Side-chain swaps in a nanobody modelled against a Nocardioides protein

The target is a winged helix-turn-helix domain-containing protein from Nocardioides, with the sequence: MPDEPRRLKDPRELRAIAHPLRMAILEQLTMHGPLTATELSERLGESPANCSWHLRKLAEHNFVEEAESTGGRRRPWQVSSIGMGWNQEDDADAETLMAGHALTRMWLERWVDRFLTAEQAVADKPEWRRAATLSQSATWLTADELAEMNAEMSAVMMRHLDRLEDPSKRPEGAQLCELVGWGAPVDPSIAGESR

The starting binder is a nanobody (VHH) of 120 residues: DVQLVESGGGLVQPGGSLRLSCAASGDISSFFFMGWYRQAPGKQRELVATILNNGGKAYADSVKGRFTISRDNAKNTVYLQMNSLRPEDTAVYYCNAISMYLLLPPKSYWGQGTLVTVSS

Folding the sequences together gives this model.
């Protein structure tokens, strides 16, 4: 198990994970690890050599590490830390803030792309099409009200998190689902008001 | 490995108060979501209260106005102040922490639980 959650403060660390294949590798190892480079290549549709190269890039910044092997097989890889954050510090310098914003953009684009792919994949599956949704709401809130609503939304999204780690808790017919959400203040012009 | 240790449980009369503590072995400012769940005998575990890393809080309807969650990052501790306790609050209370969410699917950590009994 990784030691503790990691706070990313170095723009080089942020840039090291800002790559589509490295993000995909981190996701696979977090959800299914430990995995060998060959197993990752099969899951991701990449060459084992390419996966190995990116694993080593991640290892240079301590995002992944080799796990113990049993029986002389190729050593699998695992995440070194779970839970990473950036842009949390009030005093972060401009380079760190820019790298963090770029990383956030890449993750949001990745989540949007996955939703659009899923929408196509369930087009002929009525029960899943009806269960899937895209929704948006806008209203006037104080900062405290927004924080409370975001906490409530987060609690709903985390309700069944134990099923990710424990397959025995998954009911029959369950599929992997991704829930994404955010609430943020926006420019009032979306409501037809001036700045 | 992240370790969460609850304390503060015990026997209390209806109308009484308890303060639960959850001490973490690591820096809790790195957790996106920390909270308290409870499980009464024969029932499913339910969320009681949660606090996000930005300070946002949420409560189950059954405890709103009676329970308050807080965190002290300097002490790596999350608290649950439970006031006006009722017999239906009797349960094992578990501390939960979820890693930062923005980058990877979150991973959950649990304490071993502390028993709260509300009885005359």
């Amino acid at each position: 198990m990784p030691d503790e959650p990691r706070r990313l403060k170095d723009p080089r660390e942020l840039r090291a994970i800002a790559h589509p294949l490295r993000m995909a590798i981190l996701e696979q190892l977090t959800m299914h690890g430990p995995l060998t480079a060959t197993e990752l290549s099969e899951r991701l549709g990449e060459s084992p050599a390419n996966c190995s190269w990116h694993l080593r890039k991640l290892a240079e910044h301590n995002f992944v590490e080799e796990a113990e092997s049993t029986g002389g097989r190729r050593r699998p890889w695992q995440v070194s830390s779970i839970g990473m954050g950036w842009n949390q510090e009030d005093d972060a310098d401009a380079e760190t803030l820019m790298a963090g914003h770029a990383l956030t953009r890449m993750w949001l684009e990745r989540w949007v792309d996955r939703f659009l792919t899923a929408e196509q994949a369930v087009a002929d599956k009525p029960e899943w099409r009806r269960a899937a949704t895209l929704s948006q709401s806008a209203t006037w809130l104080t900062a405290d009200e927004l924080a409370e609503m975001n906490a409530e939304m987060s609690a709903v999204m985390m309700r069944h998190l134990d099923r990710l780690e424990d397959p025995s808790k998954r009911p029959e017919g369950a599929q992997l689902c991704e829930l994404v959400g955010w609430g943020a203040p926006v420019d009032p012009s979306i409501a037809g008001e001036s700045r | 490995d992240v370790q969460l240790v609850e304390s503060g449980g015990g026997l209390v009369q209806p109308g009484g108060s308890l303060r639960l503590s959850c001490a973490a072995s690591g820096d809790i400012s790195s957790f996106f979501f920390m909270g308290w769940y409870r499980q009464a005998p024969g029932k499913q575990r339910e969320l009681v209260a949660t606090i996000l890393n930005n300070g946002g809080k949420a409560y189950a309807d059954s405890v709103k106005g009676r329970f308050t969650i807080s965190r002290d990052n300097a002490k790596n501790t999350v608290y649950l102040q439970m006031n006006s306790l009722r017999p239906e609050d009797t349960a094992v209370y578990y501390c939960n922490a979820i890693s930062m969410y923005l980058l990877l699917p979150p991973k959950s950590y649990w304490g071993q639980g502390t028993l709260v009994t509300v009885s005359s």

Residues are numbered sequentially along each chain, without an antibody numbering scheme. In the starting model, the binder's CDR1 and CDR2 loops lie against a target helix bearing A151, S154, A155 and M158, and CDR1 also reaches the target's N-terminal stretch around P5. The largely hydrophobic CDR3 spreads over target residues that include T30, I82, M84, W86, W107 and L161. All structures and binding effects described here come from a prediction model, and none from a laboratory experiment. Each design is made from the best one so far, called the parent, and is compared with it.

The first design makes the swap K57T in CDR2, and the modelled interface deteriorates. The parent's lysine only grazes target E148 and A151, and with threonine the binder has no reliable placement. Losing a positive charge near the acidic E148 could matter, but so faint a contact offers little explanation. The starting sequence remains the parent.

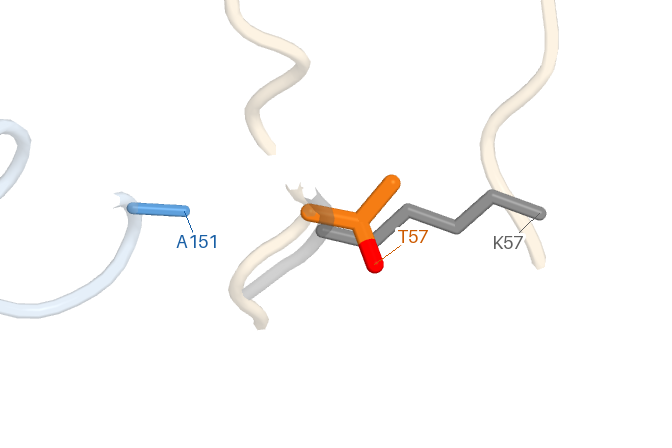
K57T beside target A151, with the old side chain in gray, the new one in orange and target residues in blue. Only one of the repeated predictions is pictured each time, with dashes for its possible hydrogen bonds; a bond that most other predictions lack is treated as absent in the text.

Y101F removes a hydroxyl group from CDR3 and scores above the parent. The tyrosine rests on target M158, whereas the phenylalanine just brushes target M84. A ring without a polar tip may be easier to accommodate among nonpolar side chains, though the contacts themselves do not account for the improvement. Y101F is carried forward.

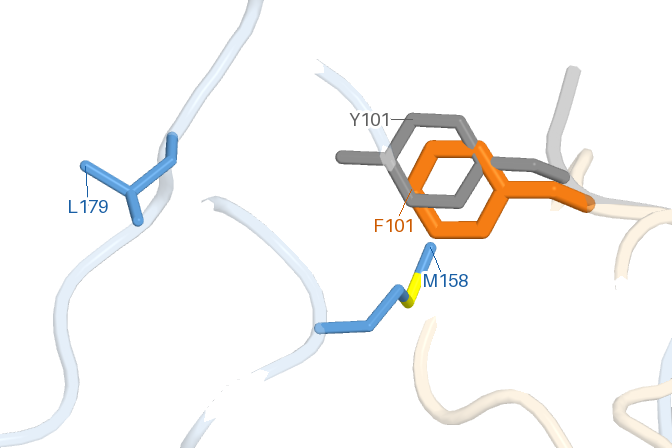
Y101F shown with target M158 and L179.

Further along CDR3, L104Y leaves the predicted binding essentially unchanged. In the current parent the leucine lies against target E178. The tyrosine makes only glancing contact with target E27, T30, M31 and E178, and binder S99 loses touch with target P5. The larger ring seems to find no firm seat in this setting, and the swap is not kept.

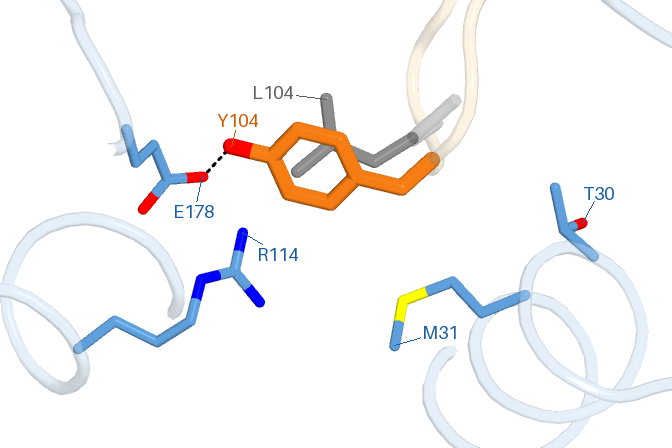
L104Y among target T30, M31, R114 and E178.

I98E, near the start of CDR3, is predicted to destabilize the complex severely. The isoleucine sits against target M158 and L161, and with glutamate the model cannot settle on a binding position. A carboxylate is costly to strip of water, and neither methionine nor leucine can offer it a compensating charge, which is the likely reason for the loss. The parent keeps I98.

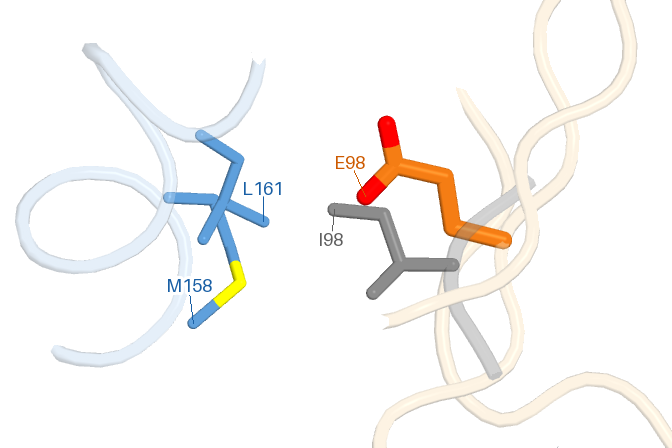
I98E next to target M158 and L161.

The CDR3 swap P106F brings a large predicted gain. Proline contacts target L161, but phenylalanine occupies a different patch, formed by target T30, V79 and I82. Its neighbours gain contacts too: binder F101 with target V79, binder L103 with target W86, and binder L104 with target W107. Binder F31 and S99 both come away from target P5. The ring is well matched to the branched side chains around it, and removing proline's backbone constraint may also let the loop settle more closely. The new parent carries Y101F and P106F.

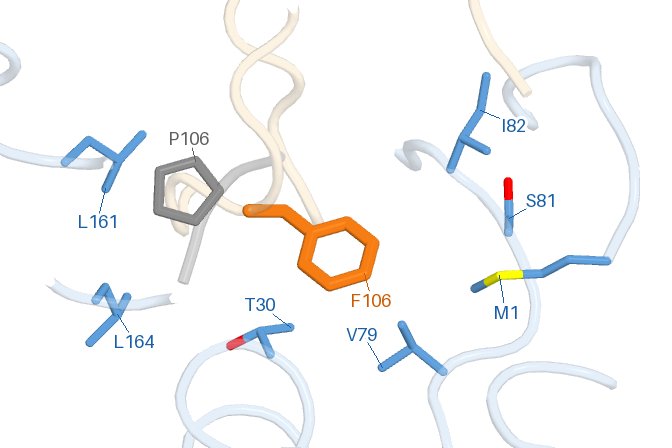
P106F shown with target residues including T30, V79, I82 and L161.

The next design combines D27K and F32L in CDR1 with F106L in CDR3, and it scores below the parent. Position 27 trades a faint contact with target P5 for one with I82. F32 lies on target S154 and M158, while L32 hardly reaches M158. L106 keeps target T30 and V79 but gives up I82. Binder F101 and K107 pick up contacts with target F63 and E165, respectively, but hydrogen bonds from binder S99 to the target I82 backbone and from the binder L102 backbone to target W107 disappear. Both leucines cover less than the rings they replace, a plausible cost that cannot be separated from the charge reversal. None of the swaps is kept.

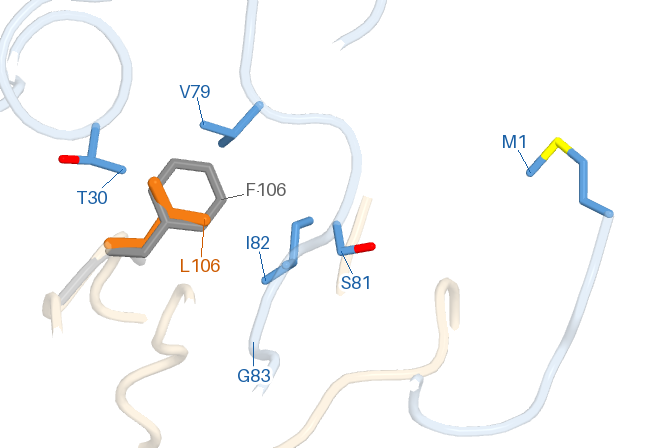
F106L shown with target residues including T30, V79 and I82.

With S29E in CDR1, K57D in CDR2 and F101M in CDR3, the modelled interface deteriorates sharply. S29 only skims target R7, and E29 forms a salt bridge with it. D57 stays as loosely placed as the lysine, but brings a negative charge near target E148. F101 by now nestles among target L26, T30, V79, G83 and M84, and methionine lets go of L26 and G83. The backbone hydrogen bond from binder L102 to target W107 gives way to a packing contact. The blame cannot be assigned to one swap, but a new salt bridge evidently does not guarantee a predicted gain. The parent stands.

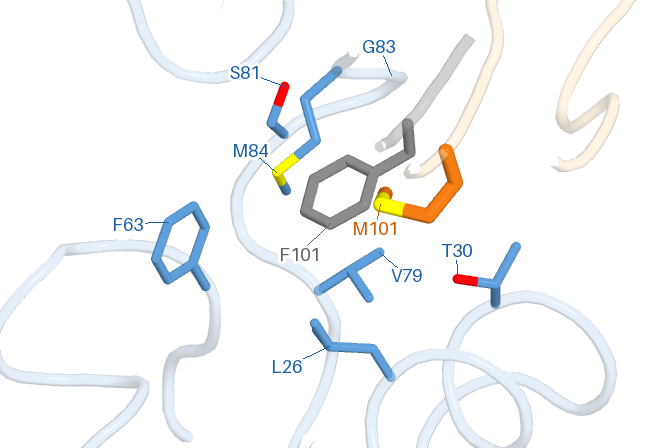
F101M among target residues including L26, T30, V79, G83 and M84.

L104E on its own gives a predicted loss. The leucine now rests on target E27 and W107. Glutamate makes a hydrogen bond to target W107 and a salt bridge with target R114, but it also sits close to the like charges of target E27 and E178. Binder L102 again exchanges its hydrogen bond to target W107 for packing. Repulsion from the acidic neighbours probably outweighs the new polar bonds, and the swap is dropped.

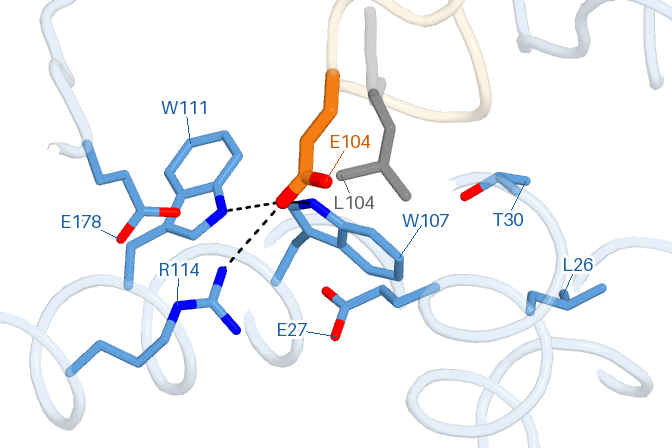
L104E shown with target residues including E27, W107, R114 and E178.

A design with L52I in CDR2 and L102T and F106W in CDR3 scores far below the parent. L52 covers target A151 and S154, and isoleucine retains only A151. L102 lies against target I17, M84 and W86, with backbone hydrogen bonds to target M84 and W107, whereas threonine holds on to M84 alone. W106 keeps the phenylalanine's contacts with target T30, V79 and I82 and extends to S80 and S81. The lost hydrophobic packing at position 102 is a reasonable suspect, although no design tests that swap alone. All three are discarded.

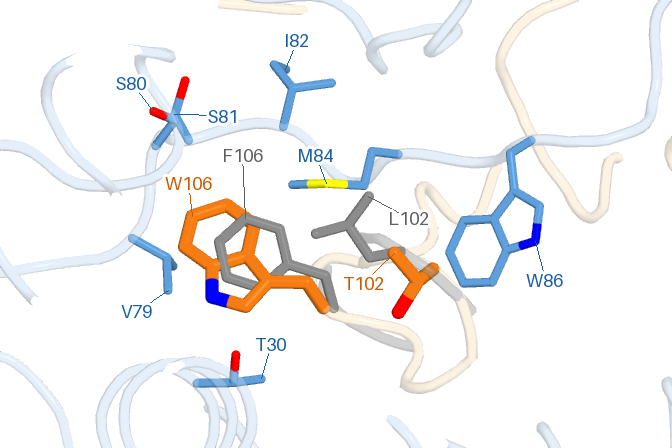
F106W and L102T shown with target residues including T30, V79, I82, M84 and W86.

F33Q in CDR1, together with L103F and L104Y in CDR3, is predicted to stabilize the complex. Position 33 exchanges packing on target A155 and M158 for a hydrogen bond to target S154. Binder L103 touches target W86 and W107, and the phenylalanine replacing it also reaches target L103, T104 and W111. Y104 extends the leucine's packing on target E27 and W107 to M31 and W111, and forms hydrogen bonds with target E27, W107 and W111. Binder V2, D27 and F31 gain contacts with the target's N-terminal stretch, while binder F101 leaves target T30 and binder L102 loses its hydrogen bond to target W107.

Aromatic rings suit a surface rich in tryptophan, and tyrosine can supply hydrogen bonds without adding a charge. Yet L104Y made no clear difference in an earlier parent, so any benefit it has may depend on F106 or on the accompanying swaps. The credit belongs to the group, and all three enter the parent.

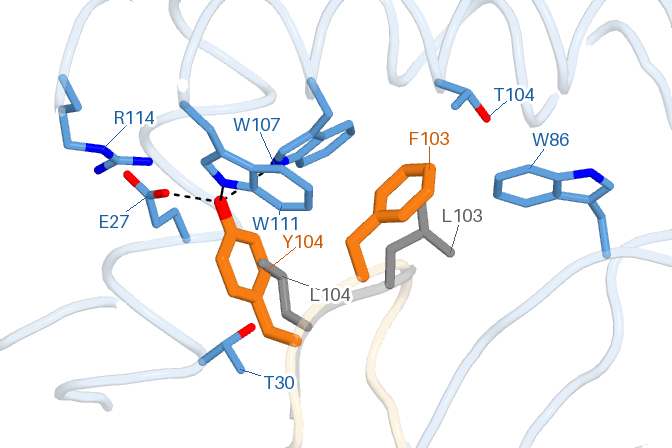
L104Y and L103F shown with target residues including E27, W86, T104, W107 and W111.

S99F in CDR3 scores about level with this parent. The serine's hydrogen bond to the backbone of target I82 is replaced by packing on target P5 and I82, and binder M100 gains contact with target M158. Binder V2 comes away from target D3, and binder D27 loses both its backbone hydrogen bond to target E4 and its proximity to that like charge. These exchanges appear to cancel, and S99 stays.

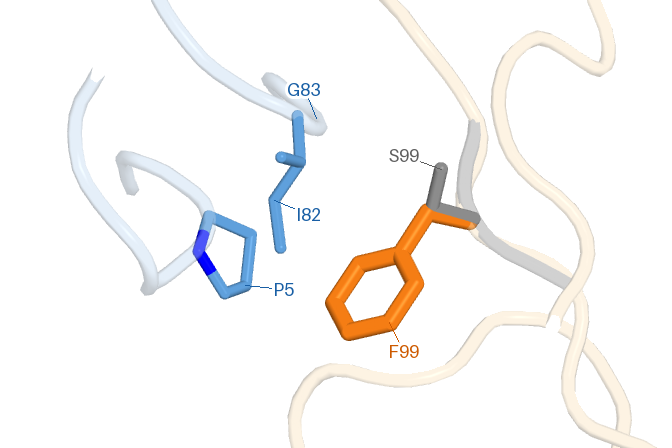
S99F beside target P5, I82 and G83.

At the end of CDR3, Y109W produces neither a clear predicted gain nor a loss. Either ring leans on target I82. New hydrogen bonds link binder Y104 to target R114 and binder S108 to target E165, without a noticeable benefit. Tyrosine seems already to cover what this position can reach, and it is retained.

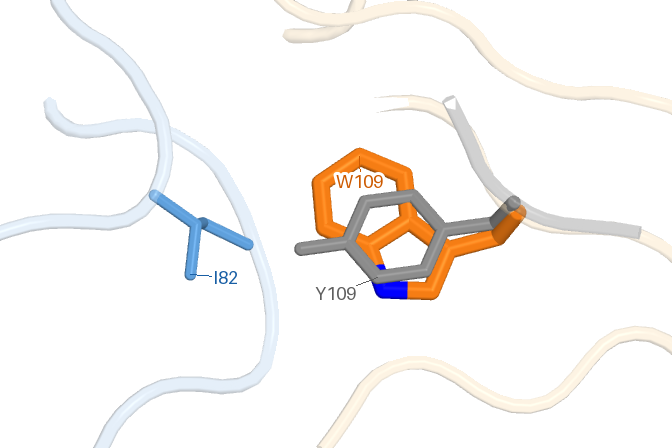
Y109W next to target I82.

The modelled interface is also about as good with F31Y in CDR1. The ring keeps its contacts with target P5 and I82, and the tyrosine adds a hydrogen bond to the backbone of target D3, while binder V2 loses its packing on D3. A bond to a chain end may be worth little if water can serve equally well. The parent is unchanged.

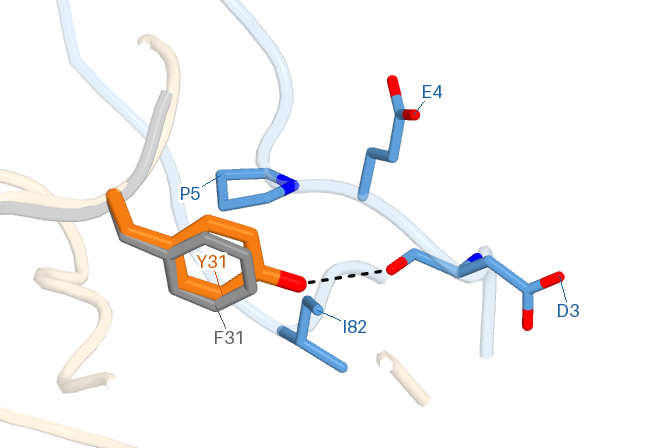
F31Y shown with target D3, E4, P5 and I82.

Combining K57T, Y104L and F106Y is predicted to destabilize the complex. T57, like the lysine, scarcely meets target E148 and A151. L104 retains only packing on target E27, giving up the tyrosine's hydrogen bonds and its contacts with target M31, W107 and W111. Y106 preserves the phenylalanine's contacts and adds target G83. Binder M100 gains target M158, while binder V2 and F31 lose target D3 and I82, respectively. The change at 104 is the most visible, but K57T gave a predicted loss by itself earlier, so the cause remains uncertain. The design is set aside.

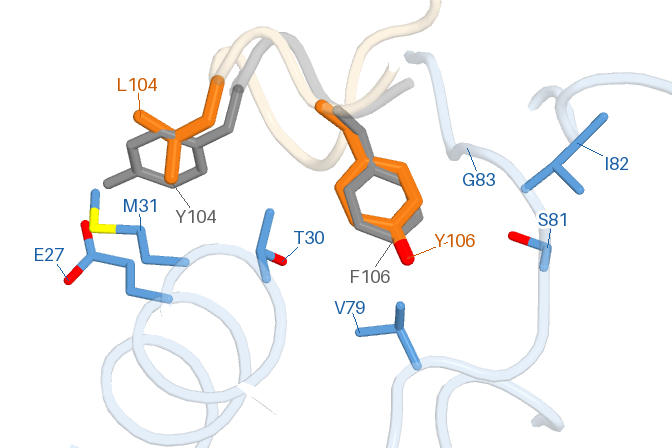
Y104L and F106Y shown with target residues including E27, T30, M31, V79 and I82.

The swaps S30G, A58L and Y109S, one in each CDR, lead to a large predicted loss. S30 rests on target P5, whereas glycine only brushes P5 and R7. A58 fits against target A151 and E152, and the bulkier leucine keeps only E152. Serine at 109 loses the tyrosine's hold on target I82 and finds no stable partner. Binder D1 and V2 detach from target D3, and binder Q33 loses its hydrogen bond to target S154. Smaller side chains in two places and possible crowding in another may together loosen the fit. None is adopted.

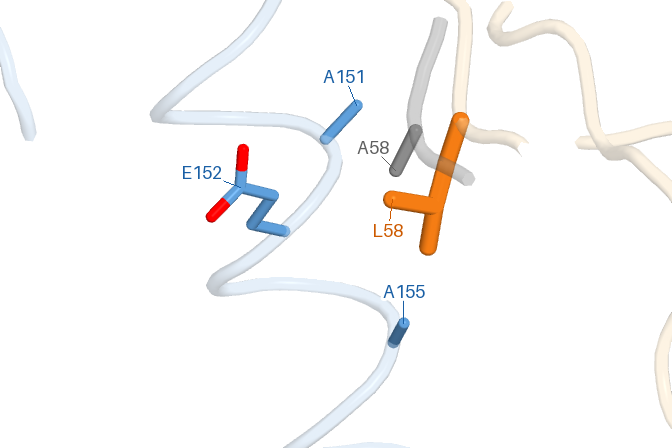
A58L beside target A151, E152 and A155.

With S30N, F101Y and Y104F, the design scores below the parent. N30 keeps the serine's contact with target P5 and adds a hydrogen bond to its backbone. Y101 still packs on target L26, V79 and M84, leaves G83, and bonds to the backbone of target F63. F104 touches target E27, T30 and W107, but lacks the tyrosine's hydrogen bonds and its packing on target M31 and W111. Binder F106 gains target S81, while binder V2 loses target D3 and binder F31 and S99 lose their contacts with target I82. The result is consistent with the earlier preference for phenylalanine at 101 and with a useful hydroxyl at 104, though it isolates neither. The parent is kept.

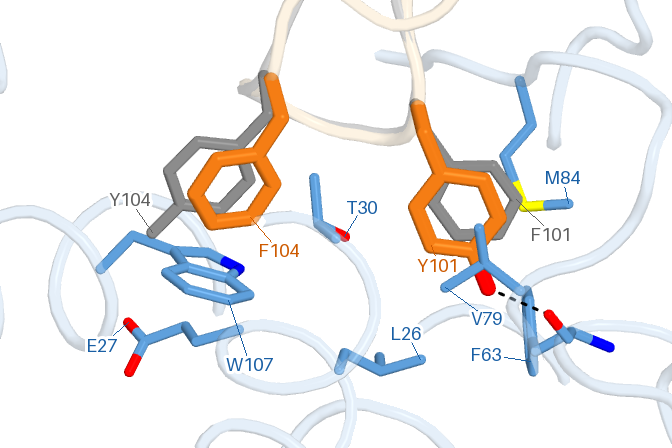
F101Y and Y104F shown with target residues including L26, E27, F63, V79, M84 and W107.

The best design overall carries F33Q, Y101F, L103F, L104Y and P106F. It scores far above the starting nanobody, and its interface is predicted with confidence. Its sequence is: DVQLVESGGGLVQPGGSLRLSCAASGDISSFFQMGWYRQAPGKQRELVATILNNGGKAYADSVKGRFTISRDNAKNTVYLQMNSLRPEDTAVYYCNAISMFLFYPFKSYWGQGTLVTVSS

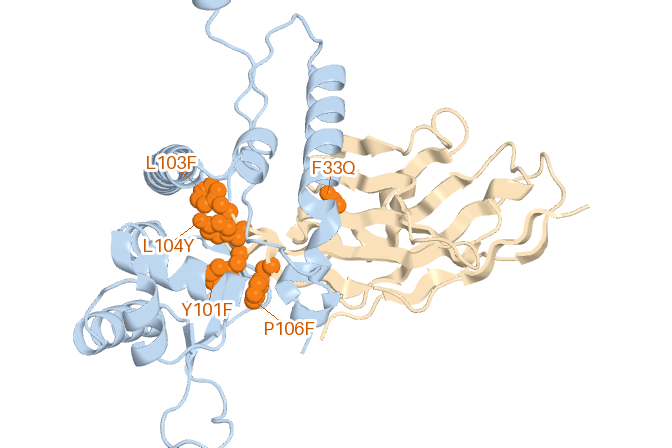
The whole final complex, with the target in pale blue, the binder in pale orange and the side chains that differ from the start as orange spheres.

Against this target, the predictions favor a hydrophobic, aromatic CDR3. The firmest evidence comes from single swaps, which support isoleucine over glutamate at binder position 98 against target M158 and L161, phenylalanine over tyrosine at 101 near target L26, V79 and M84, and phenylalanine over proline at 106 on target T30, V79 and I82. Combined swaps suggest keeping leucine at 102 against target I17, M84 and W86, phenylalanine at 103 among the target's tryptophans, and tyrosine at 104, where it can hydrogen-bond to target E27, W107 and W111.

Around this core, the best model places binder F32, Q33, L52 and a small A58 along the target helix from A151 to M158. Binder positions 31, 99 and 109 tolerate the aromatic swaps tried, with no predicted gain. The predictions argue against glutamate at 98 or 104, against threonine in place of K57 and, less directly, against shrinking the side chains that cover the target's nonpolar patches. Added salt bridges and hydrogen bonds bring no reliable predicted benefit when packing is lost or like charges are brought together.